Stepwise edits to a nanobody against a MerR family regulator

The starting design was a nanobody modelled against a MerR family DNA-binding transcriptional regulator from Actinoplanes, possibly a single domain of that protein. All structures and binding effects described here are computed predictions and may be mistaken. Residues are numbered sequentially along each chain, not by an antibody scheme.

Target: MREGFPAGPAEGLFPISVVTELTGIGAHTLRGYERAGLLCPARTEGGVRRYSGDDLTTVRRVAALSGEGINLSGIRRILALEAELAALRAEIDALRAAQHAGSRKRR

Starting nanobody: QVQLQESGGGLVQAGGSLRLSCAASGSLSSDGLYGWYRQAPGKQREFVAISIGDGSYDAGSVKGRFTISRDNAKNTVYLQMNSLEPEDTAVYYCNVNDGFRRYWGQGTQVTVSA

The two are predicted to dock like this:
């Protein structure tokens, strides 16, 4: 949804201190997630990290999977598969919506 | 497959309170991110508040006056708005990110008269 809605879940809004407060995940661990390729937070002009709402969701998902005993390499693969699944489901929803629009036009 | 419906907007006098509701058509994940955003006439949309896990965070412009909460049994996210000011007049949007998809409501109008 891109209809001129600049603030949203993808926008980098939150400094690292807010992320640690909201998630309970320390700054050292968050940087470890970034080094592992699990996060790519935005940067200000001064190079300061800014995390999005999507980043918060990812941090919590990574932490939950890590708590199950899955290492970061496995977590990265799980997240990649989940992203692919979400993309396929979105494609299916789009095809179904096109079918309903075509059906209504025939009436 | 989650659809969101906002309600609770309307006209209120300055200093008053409103509670916005955002009913979801499916189960809300405890791991999901829930948010409220707003857009005033002639301005860009801005962040209002988010909830994730047991935590919440609100914008400085509304700090201390608005409280985000949720009731997973009712599949509903709330925004309690107290001490409303005319500057709070906007369309308020609910957003849910369940880790898989992002869902947006259609918005509910809040108008605060002086």
């Amino acid at each position: 949804m891109r209809e001129g809605f600049p603030a949203g879940p993808a926008e980098g809004l939150f400094p690292i201190s807010v992320v640690t407060e909201l998630t309970g995940i320390g700054a050292h661990t968050l940087r470890g997630y970034e080094r592992a390729g699990l996060l790519c937070p935005a940067r200000t002009e001064g190079g300061v990290r800014r995390y999005s709402g999507d980043d918060l969701t990812t941090v919590r998902r990574v932490a939950a999977l890590s708590g199950e005993g899955i290492n970061l390499s496995g977590i990265r693969r799980i997240l990649a598969l989940e992203a692919e699944l979400a993309a396929l489901r979105a494609e299916i929803d789009a095809l179904r919506a096109a079918q309903h629009a075509g059906s209504r036009k025939r009436r | 497959q989650v659809q969101l419906q906002e309600s609770g907007g309307g006209l209120v006098q300055a200093g008053g309170s409103l509670r916005l509701s955002c009913a979801a058509s499916g189960s809300l994940s405890s791991d999901g991110l829930y948010g409220w955003y707003r857009q005033a006439p002639g301005k860009q949309r801005e962040f209002v508040a988010i909830s994730i896990g047991d935590g919440s965070y609100d914008a400085g412009s509304v700090k201390g006056r608005f409280t985000i909460s949720r009731d997973n049994a009712k599949n509903t996210v709330y925004l309690q708005m107290n001490s409303l000011e005319p500057e709070d007049t906007a369309v308020y949007y609910c957003n849910v990110n369940d880790g898989f998809r992002r869902y947006w409501g259609q918005g509910t109008q809040v108008t605060v008269s002086a």

The nanobody's CDR1 and CDR2 loops lay across the target's helices. Its Asp31 formed a salt bridge with target Arg60, while its Leu33, Ile50, Ile52 and Tyr57 covered a largely nonpolar surface including target Phe14, Val18, Leu22 and Leu56. In CDR3, Asn97 and Arg102 both engaged target Asp54. Framework residues rested against the target's N-terminal stretch, from Pro6 to Phe14. This was the first working design, and each step was compared with the working design of the time.

The first step, L33P, I50L and N97D, gave a much poorer predicted binder with no reliable pose. Binder Leu33 had rested on target Gly53 and Leu56, Ile50 on target Phe14, and Asn97 had hydrogen-bonded to target Asp54. Proline restricts the backbone, and an aspartate at 97 would face a like charge, so either could have contributed.

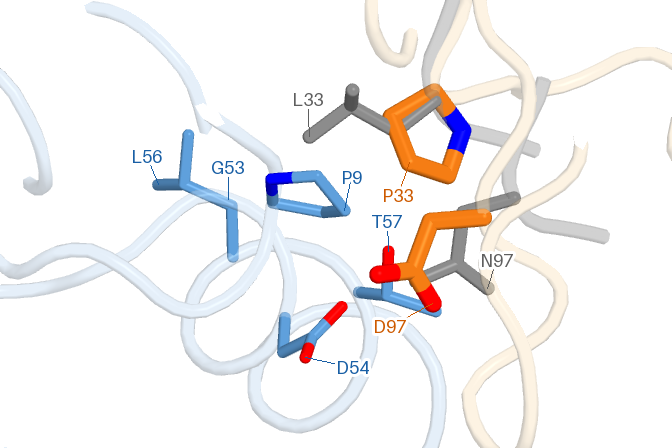
L33P and N97D overlaid on the earlier pose near target Gly53, Asp54 and Leu56, with old side chains gray, new ones orange and target residues blue. These views use one predicted model apiece and draw its polar contacts as dashes; some don't hold up in repeat predictions, and the text doesn't count them.

With S30Q, S56D and R101H, the nanobody was also a much poorer predicted binder and could not be placed with confidence. Binder Ser30 had no consistent contact, and Ser56 and Arg101 only grazed target Leu22 and Ala90, respectively. Such light contacts did not explain the loss.

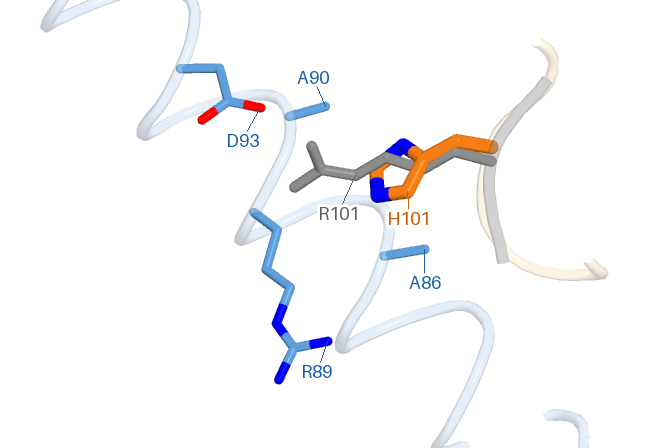
R101H overlaid on the earlier pose near target Arg89, Ala90 and Asp93.

Pairing L33P with G53T produced a far poorer predicted binder, again without a dependable pose. Proline once more replaced the leucine that lay on target Leu56. The binder's Gly53, which had brushed target Arg60, gained a branched side chain that may have limited the backbone shapes open to CDR2.

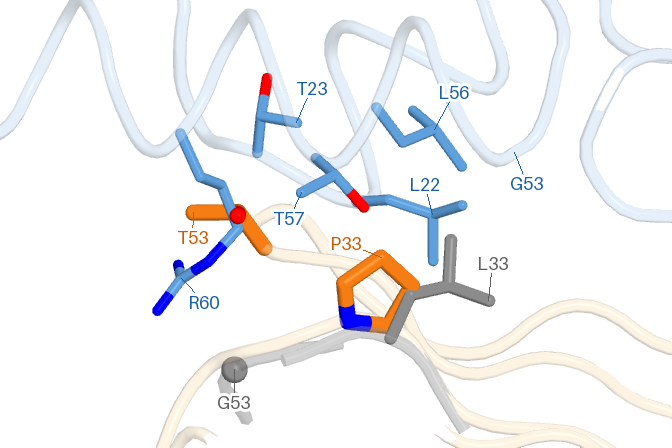
L33P and G53T overlaid on the earlier pose near target Leu56, Thr57 and Arg60.

The combination of L33Q, G99K and R102Y was a poorer predicted binder whose placement was uncertain. It put a polar amide at the nonpolar position 33, added a lysine where glycine had skimmed target Thr57, and removed the arginine that paired with target Asp54. Their effects could not be separated.

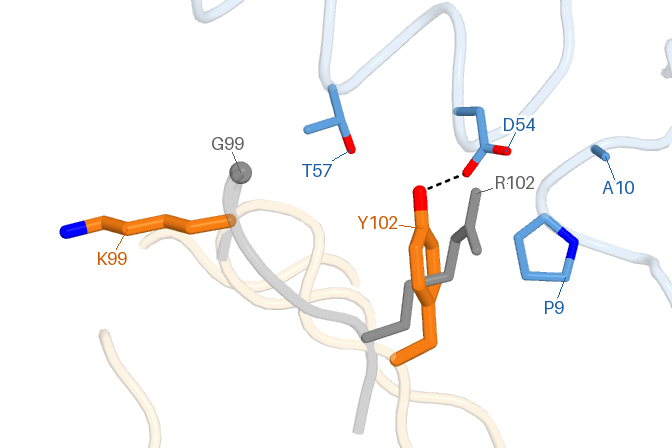
R102Y and G99K near target Pro9, Asp54 and Thr57.

Next came S30E, G55V, N97V and R101G, which made a much poorer predicted binder with no settled pose. Of the binder residues replaced, only Asn97 had a substantial contact. Valine cannot reproduce its side-chain hydrogen bond to target Asp54, which was one plausible cost.

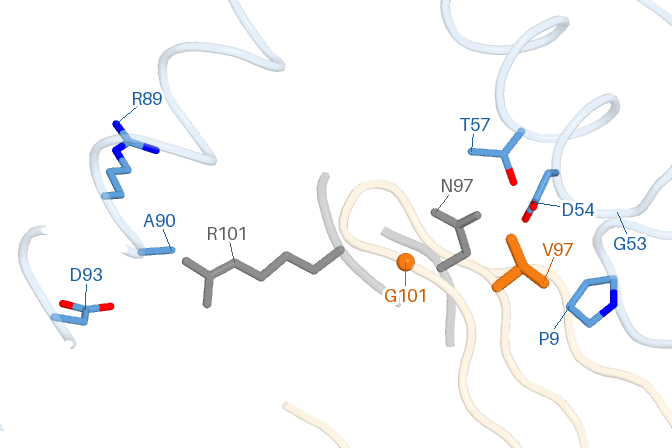
N97V and R101G near target Asp54, Arg89 and Ala90.

D98N and G99R yielded a better predicted binder, which became the working design. Binder position 98 had no consistent contact before or after. Arg99, however, lay along target Thr57 and Arg61 and formed a salt bridge with target Glu82, where glycine had offered almost nothing. These gains probably outweighed the nearby positive charge of Arg61, although the edit was not tested alone.

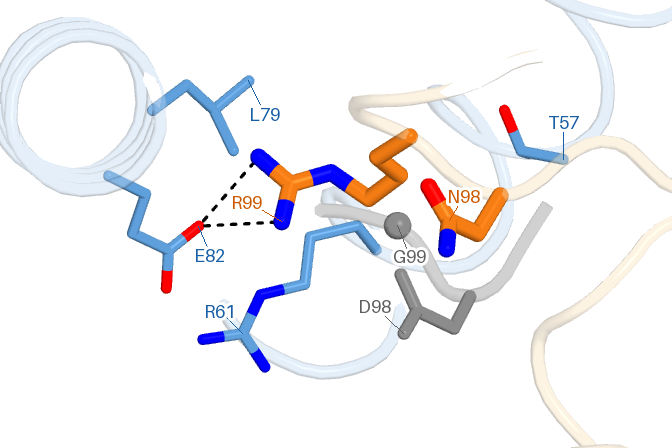
G99R and D98N near target Thr57, Arg61 and Glu82.

After S56N, R99Q and R102Q, the design was a far poorer predicted binder. Binder Gln99 stayed against target Arg61 but lost Thr57 and the Glu82 salt bridge. Gln102 held target Asp54 by a hydrogen bond in place of a salt bridge, and Asn56 remained peripheral. The pose shifted and shed packing elsewhere, consistent with the arginines having helped to anchor CDR3.

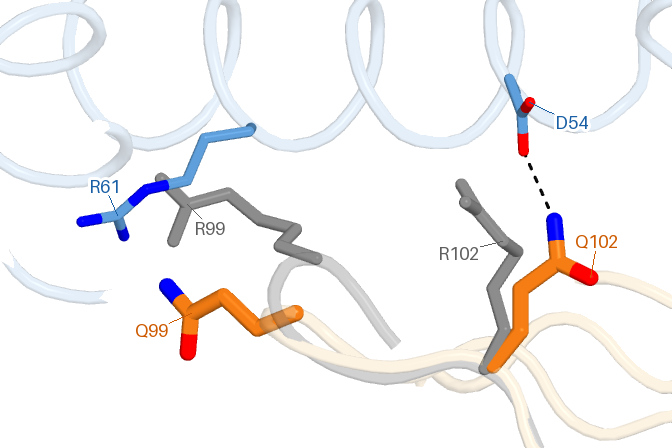
R99Q and R102Q near target Arg61 and Asp54, with the old binder overlaid on the new pose.

A poorer predicted binder resulted from D31A, F100Y and Y103E. Binder Asp31 by now only brushed target Arg60, but alanine removed any chance of charge pairing there. Tyr100 covered target Glu82, Ala83 and Ala86 just as Phe100 had, and position 103 stayed clear of the target. The contacts changed too little to identify a cause.

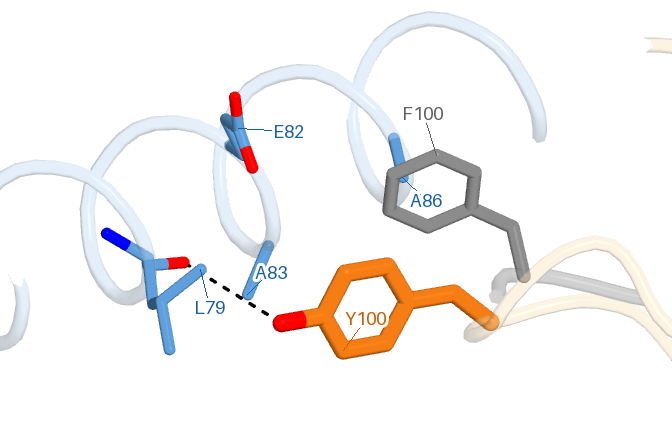
F100Y near target Glu82, Ala83 and Ala86.

The edits S30D, G55A, Y57H and R101N made a better predicted binder and were all carried forward. The methyl group of binder Ala55 packed against target Leu22, which glycine had only grazed. His57 kept the tyrosine's contacts with target Phe14, Val18 and Leu22, Asp30 placed a negative charge near target Arg60, and Asn101 made no lasting contact. Added nonpolar cover and charge complementarity may both have helped.

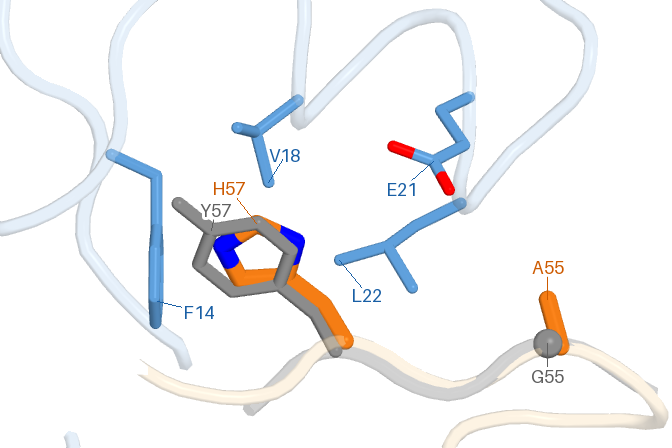
Y57H and G55A near target Phe14, Val18 and Leu22.

Introducing D31N, L33I, S56K and R102D left a much poorer predicted binder. Binder Ile33 moved off target Gly53 onto Leu56 and Thr57, and Asp102 lost the arginine's contacts with target Pro9 and Asp54. Asn31 and Lys56 touched the target only lightly, and some framework packing was lost. The branching of isoleucine close to the backbone may have altered how CDR1 sat.

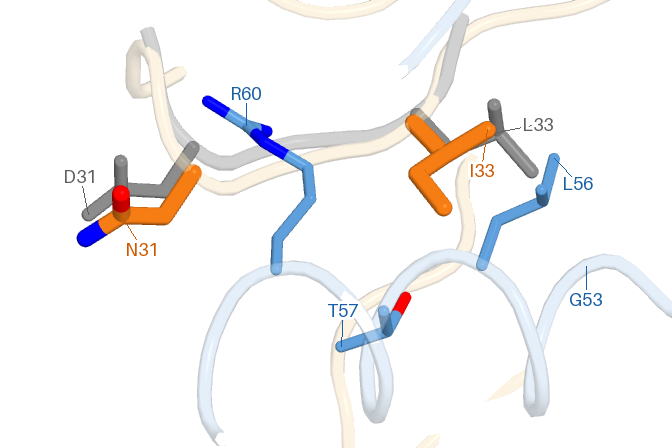
L33I and D31N near target Gly53, Leu56, Thr57 and Arg60.

The variant carrying I52L, S56T and R102E was neither a better nor a poorer predicted binder, and was not kept. Binder Leu52 retained target Leu22, Leu56 and Arg60 but left Thr57, Thr56 stayed marginal, and Glu102 gave up the salt bridge to target Asp54. As the pose shifted, binder His57 gained a hydrogen bond to target Glu21 while framework contacts fell away, so gains and losses may have cancelled.

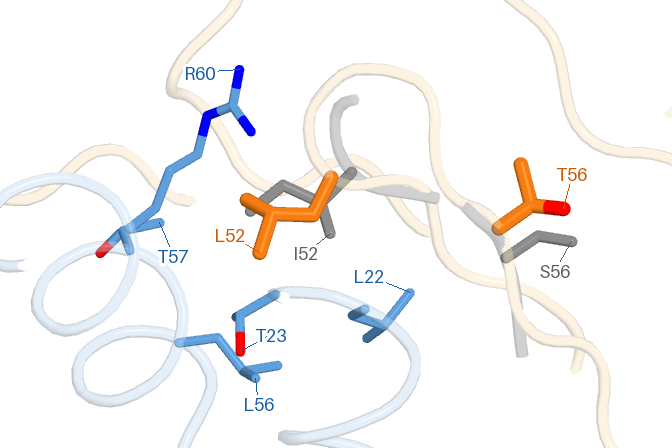
I52L and S56T near target Leu22, Leu56 and Arg60.

When I52L and R102E were combined with G32D, the result was a better predicted binder and the new working design. The hydrogen bond from binder His57 to target Glu21 reappeared, as did packing of binder Leu33 on target Leu56. Glu102 now rested on target Gly8 and Pro9, showing that the old salt bridge from 102 was dispensable here. Comparison with the previous step pointed to G32D or to retaining Ser56, but Asp32 only skimmed target Thr57, leaving the reason unclear.

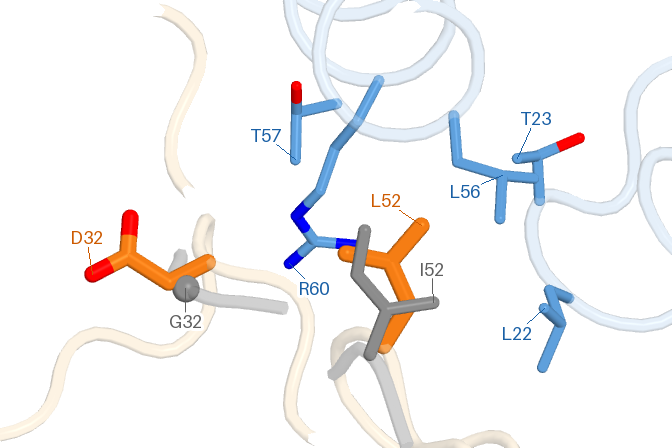
I52L and G32D near target Leu56, Thr57 and Arg60.

S29T and S56T left an essentially unchanged predicted binder and were set aside. Binder position 29 remained out of contact, and threonine at 56 grazed target Glu21 and Leu22 as serine had. An extra methyl group appeared to matter little at these edges.

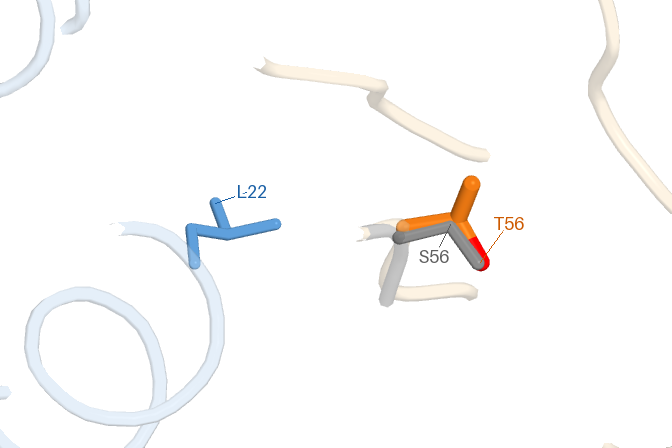
S56T beside target Leu22.

Together, D30Y, L33F and S56L gave a far poorer predicted binder. Binder Tyr30 lay against target Arg60 but lost the backbone hydrogen bond that Asp30 had by then formed with it, along with the negative charge. Phe33 reached target Phe14 as well as Gly53 and Leu56, while leucine at 56 added no real packing. Larger side chains and wider contact thus did not amount to a better fit.

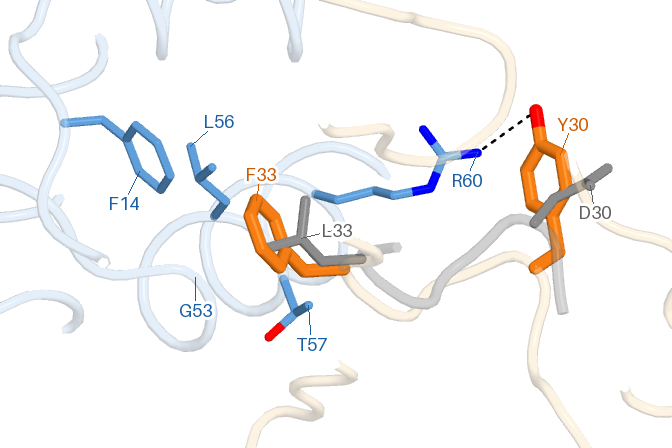
L33F and D30Y near target Phe14, Leu56 and Arg60.

With Y34V, S56A and N97R, the nanobody was a better predicted binder, and all three edits were kept. Binder Asn97 had by this point been lying on target Pro9 and Gly53, whereas Arg97 packed on Gly53 and Asp54 and formed a salt bridge with the latter. This restored a positive partner for Asp54, missing since R102E, and was the likeliest source of the gain. Val34 made no consistent contact and Ala56 remained peripheral.

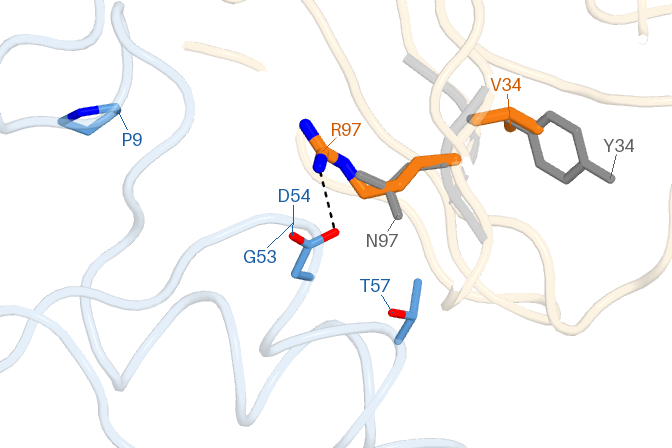
N97R and Y34V near target Pro9, Gly53 and Asp54.

D31Y and L33F produced a poorer predicted binder. Binder Asp31 had regained its salt bridge with target Arg60, whereas Tyr31 made no lasting contact, and Phe33 again extended to target Phe14. The pose shifted, and binder Asp32 took over the pairing with Arg60, but Asp30 lost its backbone hydrogen bond and Arg97 packed less closely on target Asp54. The substitute salt bridge apparently did not compensate.

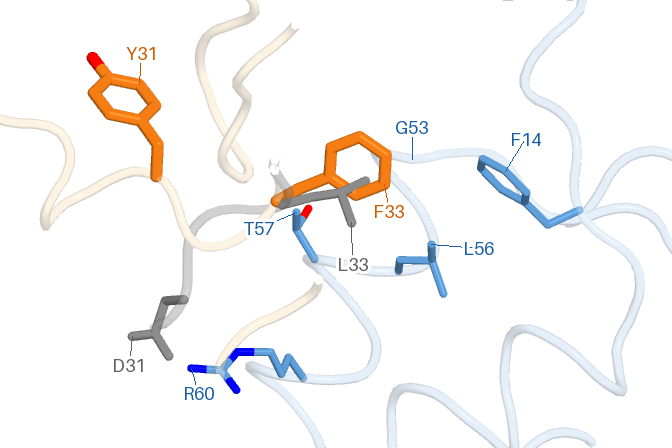
L33F and D31Y near target Phe14, Leu56 and Arg60.

The set D30V, N98D and F100L likewise made a poorer predicted binder. Binder Val30 kept the backbone hydrogen bond to target Arg60 but carried no charge, and Asp98 brushed target Asp54 and Thr57 as asparagine had. Leu100 still covered target Ala83 and Ala86 but no longer packed on Glu82, suggesting that the broad phenyl ring suited this helix better.

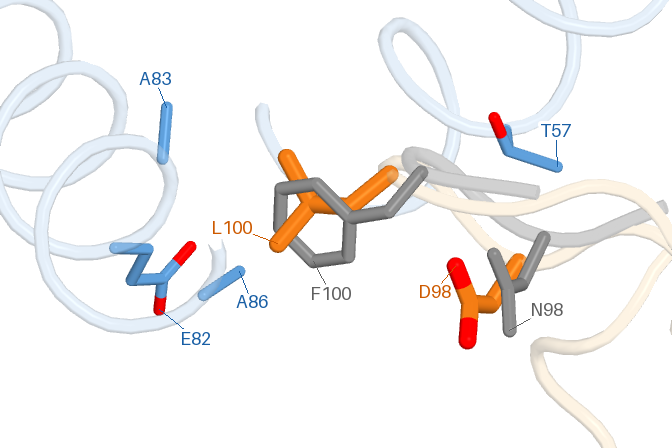
F100L and N98D near target Glu82, Ala83 and Ala86.

N98D with E102Q gave an equally good predicted binder, and the working design stood. Binder position 98 stayed marginal, and neither glutamate nor glutamine at 102 now held a steady contact. Because N98D appeared tolerated, this result implicated D30V or F100L in the preceding loss, and G99R in the earlier gain from D98N and G99R.

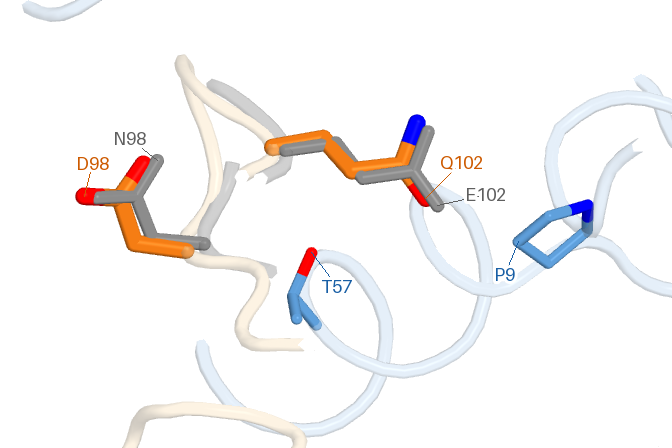
N98D and E102Q near target Pro9 and Thr57.

The best design overall was the one reached with Y34V, S56A and N97R. It also carried S30D, G32D, I52L, G55A, Y57H, D98N, G99R, R101N and R102E. It was a far better predicted binder than the starting nanobody and had a confidently modelled interface.

Final nanobody: QVQLQESGGGLVQAGGSLRLSCAASGSLSDDDLVGWYRQAPGKQREFVAISLGDAAHDAGSVKGRFTISRDNAKNTVYLQMNSLEPEDTAVYYCNVRNRFNEYWGQGTQVTVSA

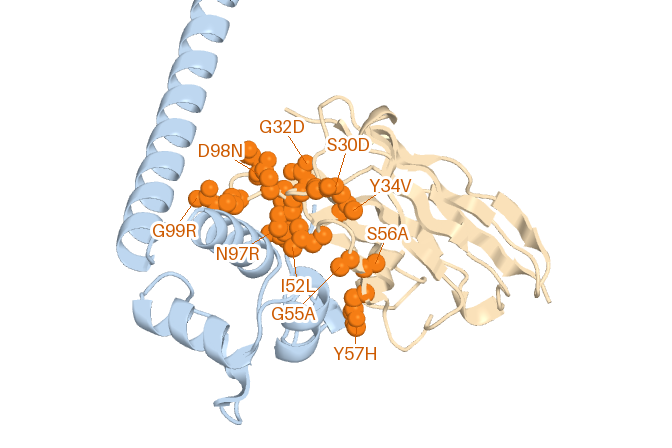
The final complex, with the target pale blue, the binder pale orange and side chains that differ from the start as orange spheres.

For this target, the predictions favored a nonpolar center bordered by matched charges. In the center, binder Leu33 covered target Gly53 and Leu56, and binder Phe47, Ile50, Leu52 and Ala55 covered target Phe14, Leu22 and Leu56, with His57 adding packing and a hydrogen bond to target Glu21. Around it, the predictions favored aspartates at binder positions 30 and 31 beside target Arg60, arginine at 97 for target Asp54, arginine at 99 for target Glu82, and phenylalanine at 100 against target Glu82, Ala83 and Ala86.

The predictions disfavored replacing binder Leu33, since every variant with proline, glutamine, isoleucine or phenylalanine there fared worse. The same held for removing the aspartates at 30 and 31, exchanging Phe100, placing aspartate or valine at 97, or putting anything but a small, neutral side chain at 56. Because edits were always made in groups, these preferences remain inferences about individual positions.